Interviewer: The target is a bacterial BON domain-containing protein, with this sequence: MTLRRIAVMPIITIYQGASGEGQELAETVAEALGYRCVGREVLVEASRRYGIPDAKLNEIVEKGPHWWERLLQDLRPYRIALQATLCELAHDGKLVYHGHLGHELLPGIGHVLKVLLTAPIEFRIEQIRARQSLTDIAARHYVEEIDKARSRRLMAMFGTDWRDPNRYDLILNMGKMRREGAKRVIIEAAKLEEYQPTAASDQAFNDVALGSRVHATLLASPDLRGSAFEVHAQGGHIHVKGRVNQGLEEEVVKLVKNVPGVTNVTSDLYSVPPEAFFGP

The starting minibinder is: DEEILAEFARAFEKSPYAARLRRYARRIERLEERIRSLPPDPELERRYRNALSFYEELLRRATKRPDDEEYDFALDALLVLILSLERRVERRER

Predicted complex (target, then binder):
């Protein structure tokens, strides 16, 4: 039983609501802190580690017409793979993440500073208008369509409203604040005692990390294709519930038991007959 | 409206998404050449067709609709397909 002894720095997630500043700001914050900065490449790393994004993308493209719409309707496998991978990259802290889903991938962890970058709609319209040589009317439609698409995607993945201020620790209005000022504010917030690792926040991180690793392992198994799971982790104990293909309940428990860090497994699993394919 | 859609198409040509899409297109073209230089491999050909189909659909949508958030994810997804295929081709070239 070994407590984490390192001088652990917080994890910082930066989500750009519509400002366009997120990647550059994340990079400059990370450089200033000596942190690793990761973003879109986490999806690629997830594919390398778990195979899920690569396998699911190939599978979806092959399923026939309208595959694009199906891609956007079932983002859960990508979320789970992203979460597991981000936890592995963030194990020692000292990471700035500006990738997809950032503020929702590390729930309930005390040493995660969740930042939203936003700006007044009129400021965003003017930025787009000037940058892309659009009329005022077209720029407004552009901003409105971006916000609608973002809301749909995040609602589908997490069931949450990305505009809810209670989902963030820090909200920066970039309509007036320059990037250098935003960097300084984020760095100072990251130094606050509230965002330093504690035994409790490390345990919360370990639970999210283990739970996501278990879930990603189950989703990576070809034999469990079509199954739906909820995975809960606490202190090495895993509870798995959901629907599996007939006869695979024991396989699920066996797979979960073999994930490093799991000390105990309980389950509430059932199979659902495929009546649509075998009915009268 | 047609006027607004025409403006979006012109604006897309200047966006960083168009630049990424062109870079990915060149990588897909190089992959075609590399795969053709190997003994026939149905799995590599299948994956190439999937990446190409994804690219073509993304291009078709990008020239008709202004949806930055959807394209950002889709471009990263296309990159996953490209990188995975590049690694598989590299292993076969050894």
């Amino acid at each position: 039983m070994t407590l984490r002894r390192i001088a652990v720095m917080p994890i910082i997630t930066i989500y750009q609501g519509a400002s366009g500043e997120g990647q550059e700001l994340a990079e400059t914050v990370a450089e200033a802190l000596g942190y690793r900065c990761v973003g879109r490449e986490v999806l690629v790393e997830a594919s390398r580690r778990y195979g899920i994004p690569d396998a699911k993308l190939n599978e979806i493209v092959e399923k026939g017409p309208h595959w694009w719409e199906r891609l956007l309707q079932d983002l859960r496998p990508y979320r789970i793979a992203l979460q597991a991978t981000l936890c592995e990259l963030a194990h020692d802290g000292k990471l700035v993440y500006h990738g997809h889903l950032g503020h929702e991938l590390l729930p309930g962890i005390g040493h995660v500073l969740k930042v939203l970058l936003t700006a007044p709609i009129e400021f965003r319209i003017e930025q787009i208008r000037a940058r892309q040589s659009l009329t005022d009317i077209a720029a407004r439609h552009y901003v409105e369509e971006i916000d609608k698409a973002r809301s749909r995607r995040l609602m589908a993945m997490f069931g949450t409203d990305w505009r809810d201020p209670n989902r963030y620790d820090l909200i920066l209005n970039m309509g007036k604040m320059r990037r250098e000022g935003a960097k300084r504010v984020i760095i100072e917030a990251a130094k606050l005692e509230e965002y330093q690792p504690t035994a409790a926040s490390d345990q919360a991180f370990n639970d999210v990390a283990l739970g996501s690793r278990v879930h990603a392992t189950l989703l990576a198994s070809p034999d469990l294709r079509g199954s739906a799971f909820e995975v809960h982790a606490q202190g090495g104990h895993i509870h798995v519930k959901g629907r599996v293909n007939q006869g695979l309940e024991e396989e699920v428990v066996k797979l979960v038991k073999n994930v490093p860090g799991v000390t105990n497994v309980t389950s509430d699993l059932y199979s659902v007959p495929p009546e649509a394919f075998f009915g009268p | 409206d047609e006027e607004i859609l025409a403006e979006f198409a012109r604006a897309f040509e200047k966006s960083p998404y168009a630049a990424r899409l062109r870079r990915y297109a060149r990588r897909i073209e190089r992959l075609e050449e590399r795969i053709r230089s190997l003994p026939p491999d149905p799995e590599l050909e299948r994956r190439y067709r999937n990446a190409l189909s994804f690219y073509e659909e993304l291009l078709r949508r990008a020239t008709k609709r202004p949806d930055d958030e959807e394209y950002d994810f889709a471009l990263d997804a296309l990159l996953v397909l490209i990188l995975s295929l590049e690694r598989r081709v590299e292993r076969r070239e050894r």

Designer: All structures and binding effects here are computed predictions rather than laboratory measurements.

Interviewer: What happens with p.Phe73Tyr and p.Arg88Lys, both in the binder's fourth helix?

Designer: Predicted affinity decreases sharply, so the starting design remains the running best. Binder Phe73 sits among the target's Leu43, Leu71, Leu75, Tyr78 and His100, but tyrosine keeps only Leu75 and Tyr78. Its hydroxyl may be unwelcome in this largely hydrophobic pocket. The accompanying lysine gives up only a marginal contact with target Asp54.

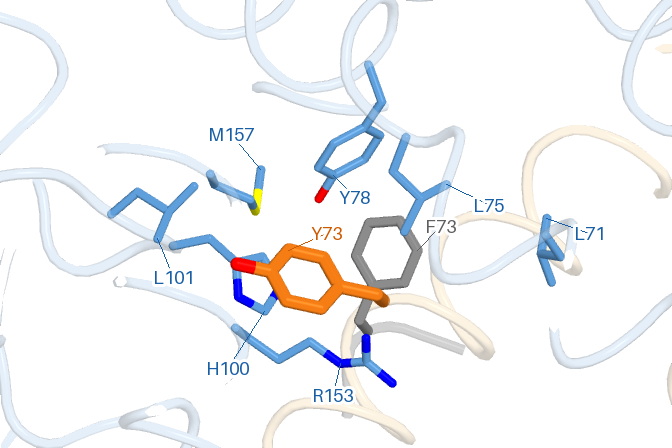
The p.Phe73Tyr change near target Leu71, Leu75, Tyr78 and His100, with the old side chain gray, the new one orange and target residues blue. Each close-up shows one of several predicted models, with close polar atoms joined by dashes; only those that persist from model to model count as bonds in the text.

Interviewer: What about p.Glu69Lys with p.Leu81Gln, in the same helix?

Designer: By the model, this candidate is much less likely to bind. Binder Glu69 forms salt bridges with target Arg150 and Arg153, and lysine replaces them with a positive charge that probably suits those arginines poorly. Binder Gln81 still meets target Leu57, but brings a polar group to a hydrophobic contact. Neither change is kept.

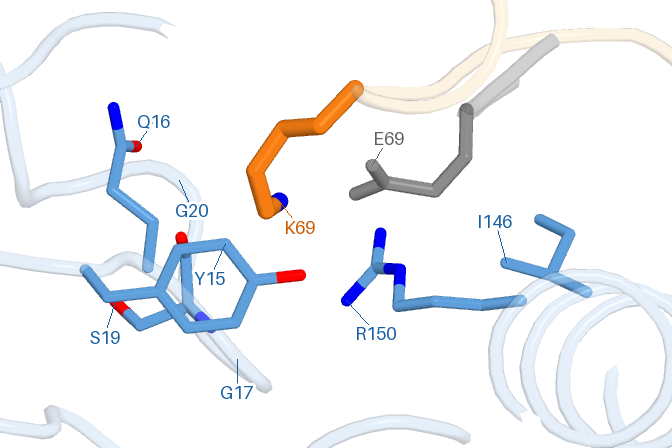
The p.Glu69Lys change, with target Gln16, Ser19, Gly20 and Arg150.

Interviewer: And p.Arg61Gly in the third helix, with p.Val80Thr in the fourth?

Designer: Predicted affinity decreases, and both are dropped. Glycine removes binder Arg61's salt bridge to target Glu69 and its contact with target Trp68, and it may loosen the helix. Threonine resembles valine in shape but is more polar. It retains the target's Leu43, Val44, Ser47 and Pro53 while losing Asp54 and Leu57.

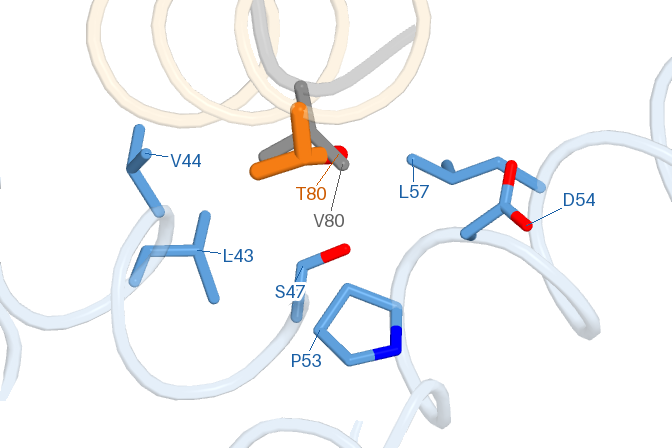
The p.Val80Thr change, with target Leu43, Val44, Ser47, Pro53, Asp54 and Leu57.

Interviewer: How do p.Ala74Lys and p.Leu79Gly fare?

Designer: The candidate is far less likely to bind, by the model, and is discarded. Its placement on the target is too uncertain to read new contacts. In the running best, binder Ala74 lies against target Trp68, where a long lysine may not fit. Binder Leu79 covers target Val44, which glycine has no side chain to do.

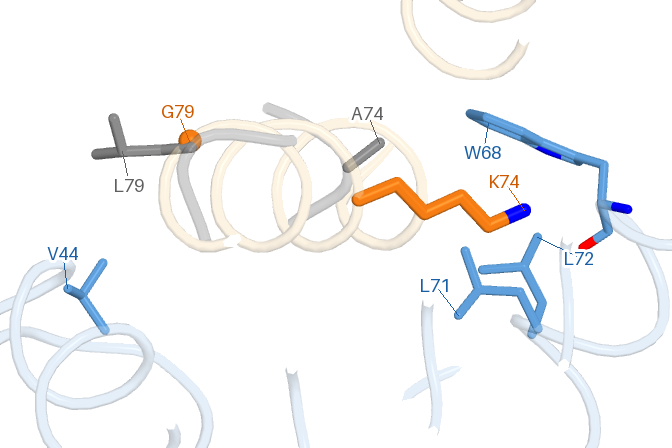
The p.Ala74Lys and p.Leu79Gly variant laid onto the earlier design's pose, with target Val44, Trp68, Leu71 and Leu72.

Interviewer: What comes of p.Leu58Asn with p.Phe73Thr?

Designer: Predicted affinity falls steeply, again without a dependable model of the complex, so the running best stands. Binder Leu58 ordinarily rests against target Trp68, and Phe73 fills the pocket around target Leu75. Smaller, polar replacements plausibly weaken both hydrophobic contacts, though their effects cannot be separated.

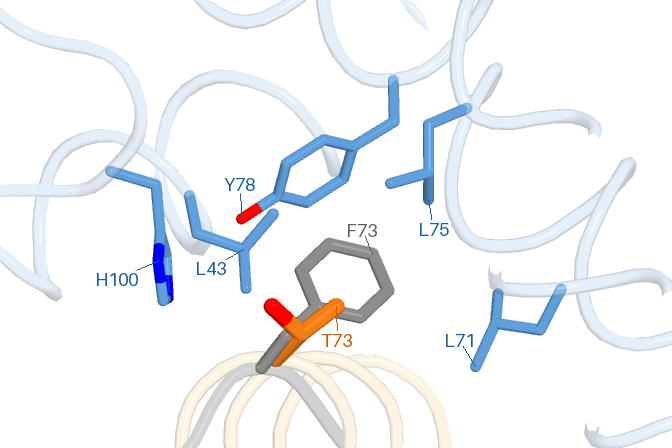
The p.Phe73Thr change, with target Leu43, Leu71, Leu75, Tyr78 and His100.

Interviewer: Take p.Phe54Trp, in the third helix, together with p.Leu79Ile.

Designer: This pair is less likely to bind, by the model, and is set aside. Binder Phe54 contacts the target's Trp67, Trp68 and Leu71. The larger tryptophan reaches target Leu57 and Val61 but leaves Trp68. Meanwhile, binder Ile79 and Leu83 lose target Val44, and binder Phe73 loses target His100. The extra bulk may disturb the fit nearby.

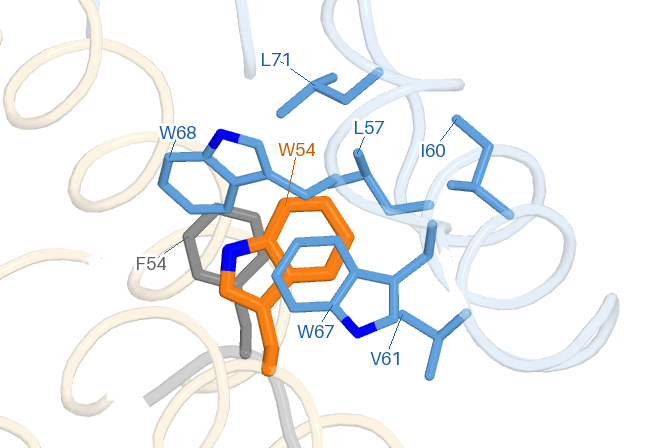
The p.Phe54Trp change, with target Leu57, Val61, Trp67, Trp68 and Leu71.

Interviewer: What do p.Ile4Leu, in the first helix, and p.Glu57Tyr, in the third, do?

Designer: They bring a large decrease in predicted affinity and are not retained. Binder Ile4 touches target Ala138 and His141, whereas leucine makes no lasting contact. Tyrosine lies against target Trp67 and Trp68 as glutamate does, but binder Leu58 loses Trp68 and binder Arg61 loses its salt bridge. The added ring may displace its neighbours.

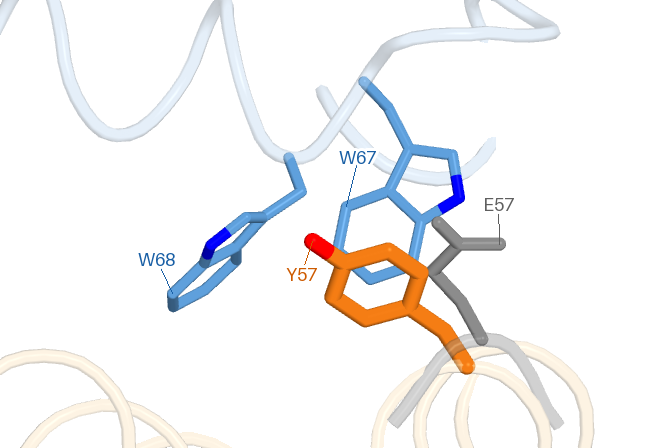
The p.Glu57Tyr change beside target Trp67 and Trp68.

Interviewer: Suppose p.Leu79Ile is paired with p.Phe12Leu.

Designer: By the model, binding becomes much less likely, so neither stays. Binder Ile79 keeps target Val44 this time, and position 12 has no persistent target contact with either residue. Those contacts don't explain the result. Elsewhere, binder Glu7 loses its hydrogen bonds to target Thr135, perhaps because removing the Phe12 ring shifts the first helix.

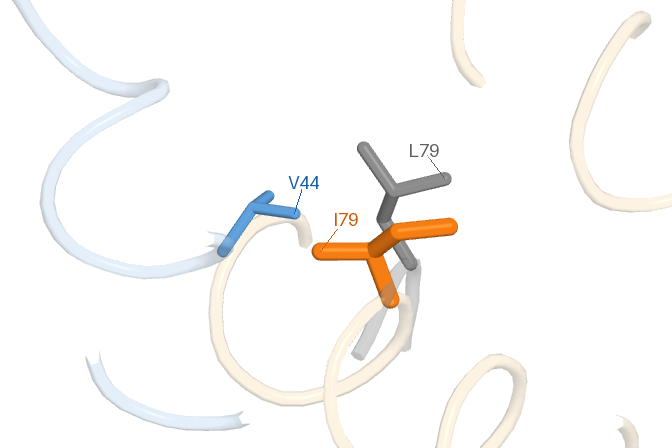
The p.Leu79Ile change beside target Val44.

Interviewer: How about p.Leu79Val and p.Leu81Asn?

Designer: Predicted affinity drops a long way, leaving the running best unchanged. The shorter valine only grazes target Val44. Binder Asn81 gains a hydrogen bond to target Asp54 and still touches target Leu57, but binder Ala77 and Val80 both lose Leu57. The new polar bond apparently cannot make up for poorer hydrophobic packing.

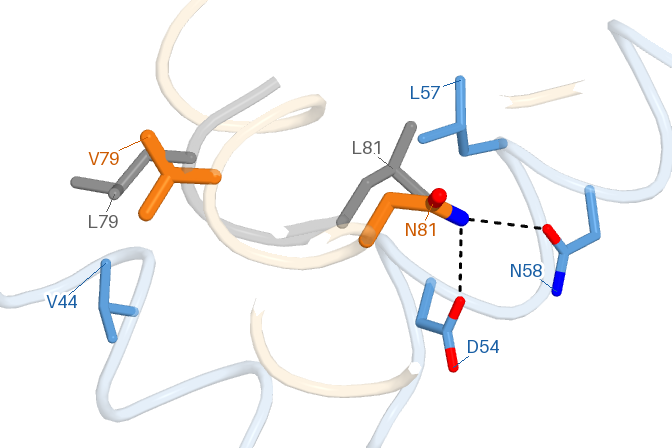
The p.Leu81Asn and p.Leu79Val changes, with target Val44, Asp54, Leu57 and Asn58.

Interviewer: What happens with p.Phe8Tyr, in the first helix, and p.Arg20Tyr, in the second?

Designer: Predicted affinity increases, and this candidate becomes the running best. Binder Tyr8 keeps the ring's contacts with the target's Ala138, His141 and Tyr142, gives up Leu134, and adds hydrogen bonds to His141 and the backbone of Tyr142. Binder Arg20 sits close to target Arg40, so replacing it probably relieves repulsion, although Tyr20 itself has no stable target contact. Either change could be responsible, or both.

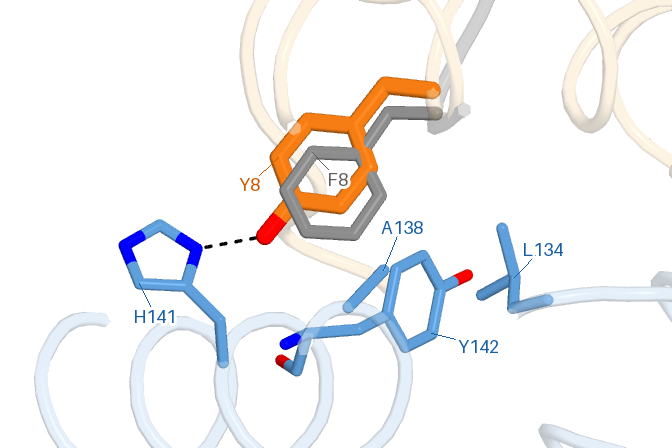
The p.Phe8Tyr change, with target Leu134, Ala138, His141 and Tyr142.

Interviewer: On that background, what about p.Ser53Thr and p.Glu70Ala?

Designer: The candidate is more likely to bind, by the model, and both changes join the running best. In the binder's third helix, threonine's extra methyl turns a glancing approach to target Val61 and Trp67 into proper packing. In the fourth, alanine gives up glutamate's hydrogen bond to target Trp68 but retains target Leu72. Binder Tyr71 now meets Trp68, while binder Phe54 leaves it. Less charge and more nonpolar surface may suit this patch, but neither change is tested alone.

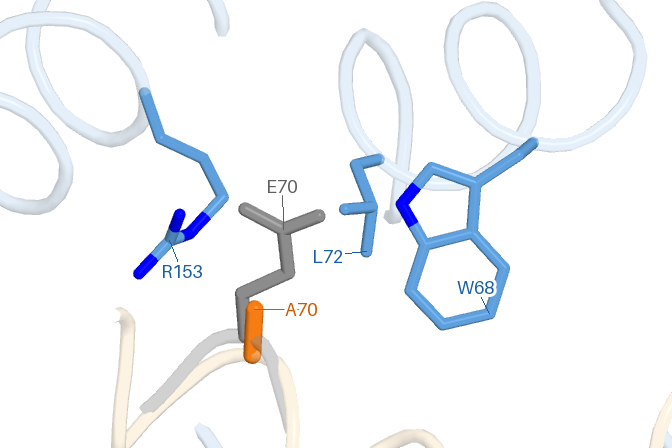
The p.Glu70Ala change, with target Trp68, Leu72 and Arg153.

Interviewer: And p.Asp68Glu with p.Leu81Phe?

Designer: Predicted affinity decreases greatly, and both are rejected. Binder Glu68 keeps target Ile146 and adds a salt bridge to target Arg131 and a hydrogen bond to target Tyr142. Binder Phe81 reaches target Asn58 as well as Leu57. These gains don't account for the outcome, though binder Phe73 slipping off target Leu71 hints at a disturbed fit.

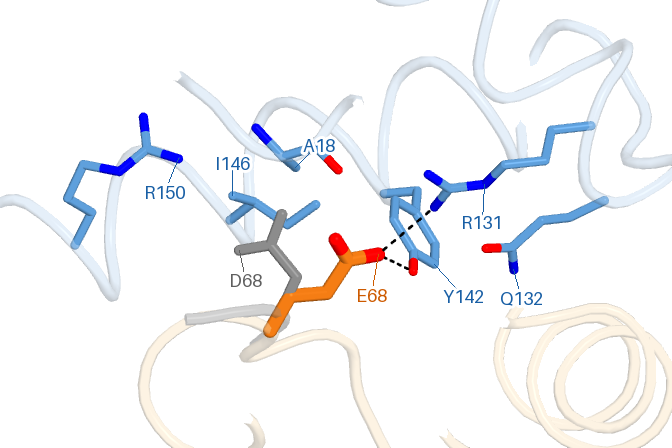
The p.Asp68Glu change, with target Arg131, Tyr142 and Ile146.

Interviewer: What about p.Tyr8Phe with p.Phe54Tyr?

Designer: Binding is less likely, by the model, so the running best holds. Restoring phenylalanine at binder position 8 recovers target Leu134 and Ala138 but removes the hydrogen bonds to target His141 and Tyr142. Binder Tyr54 keeps target Trp67 and Leu71, while binder Phe73 loses Leu71. This fits a useful hydroxyl at position 8, an awkward one at 54, or both.

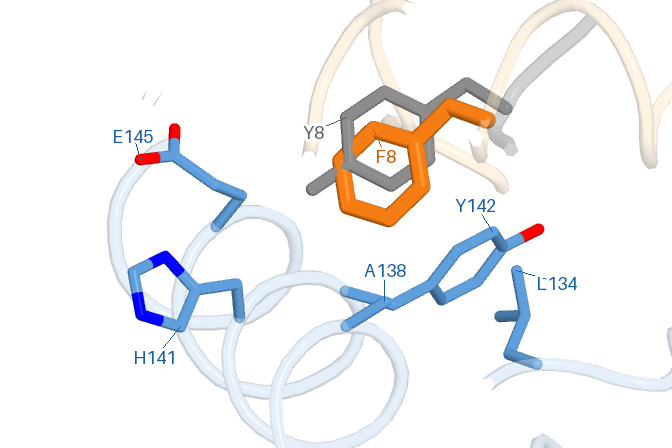
The p.Tyr8Phe change, with target Leu134, Ala138, His141 and Tyr142.

Interviewer: How does p.Asp76Glu with p.Leu81Ala turn out?

Designer: There is a large loss of predicted affinity, and neither carries forward. Binder Asp76 makes a salt bridge with target Arg40 and a hydrogen bond with target His100. Glutamate loses both and touches target Leu43 instead, suggesting that length matters as well as charge. Binder Ala81 still meets target Leu57, but offers it less hydrophobic surface.

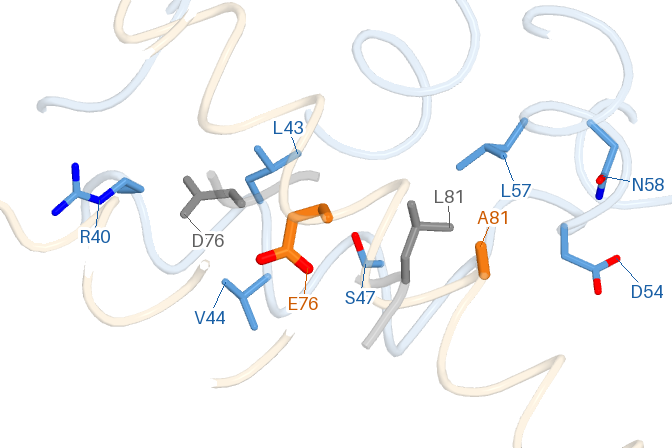
The p.Asp76Glu and p.Leu81Ala changes, with target Arg40, Leu43 and Leu57.

Interviewer: What of p.Phe73Leu with p.Ser84Arg?

Designer: By the model, this candidate is far less likely to bind, and it is dropped. Binder Leu73 keeps target Leu75 and His100 but loses Leu43, Leu71 and Tyr78, so hydrophobicity alone seems insufficient there. Binder Arg84 lies against target Asp54 without forming a salt bridge, and serine's hydrogen bond to it disappears.

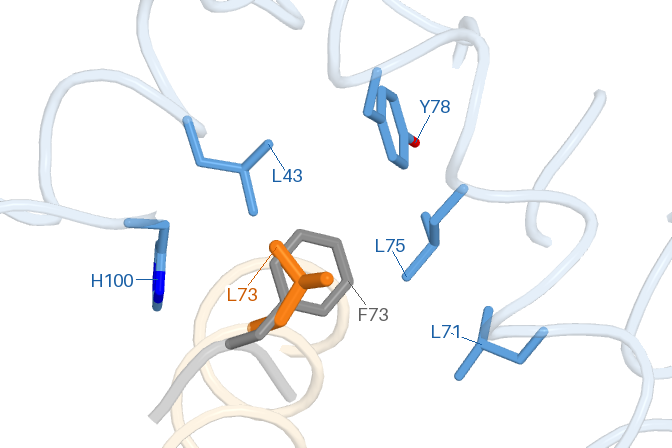
The p.Phe73Leu change, with target Leu43, Leu71, Leu75, Tyr78 and His100.

Interviewer: Which design comes out best overall?

Designer: The one carrying p.Phe8Tyr, p.Arg20Tyr, p.Ser53Thr and p.Glu70Ala. Its predicted affinity is far higher than the starting design's, and its interface is modelled with confidence.

Its sequence is: DEEILAEYARAFEKSPYAAYLRRYARRIERLEERIRSLPPDPELERRYRNALTFYEELLRRATKRPDDEAYDFALDALLVLILSLERRVERRER

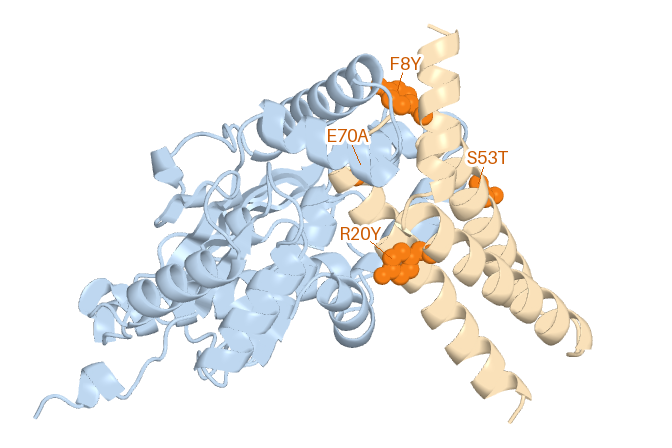
The whole final complex, with the target pale blue, the binder pale orange and side chains that differ from the start as orange spheres.

Interviewer: What does this target want from a binder?

Designer: Changes come in pairs, so single-position preferences are inferences. The predictions favor a closely fitted hydrophobic fourth helix: binder Phe73 in the pocket of target Leu43, Leu71, Leu75, Tyr78 and His100, Val80 beside it, and leucines at 79 and 81 against target Val44 and Leu57. Around the target's Trp67, Trp68 and Leu72, they favor binder Thr53, Phe54 and Leu58, with small alanines at 70 and 74.

They also favor complementary charges: binder Asp76 facing target Arg40, binder Glu69 facing target Arg150 and Arg153, and binder Arg61 facing target Glu69. At binder position 8, they favor a tyrosine that both packs and hydrogen-bonds with target His141 and Tyr142.

They argue against positive charge near the target's arginines, glycine in the contacting helices, and polar or resized replacements for the well-fitted hydrophobic residues. Even conservative swaps can accompany large predicted losses, and a new contact is no guarantee of higher predicted affinity.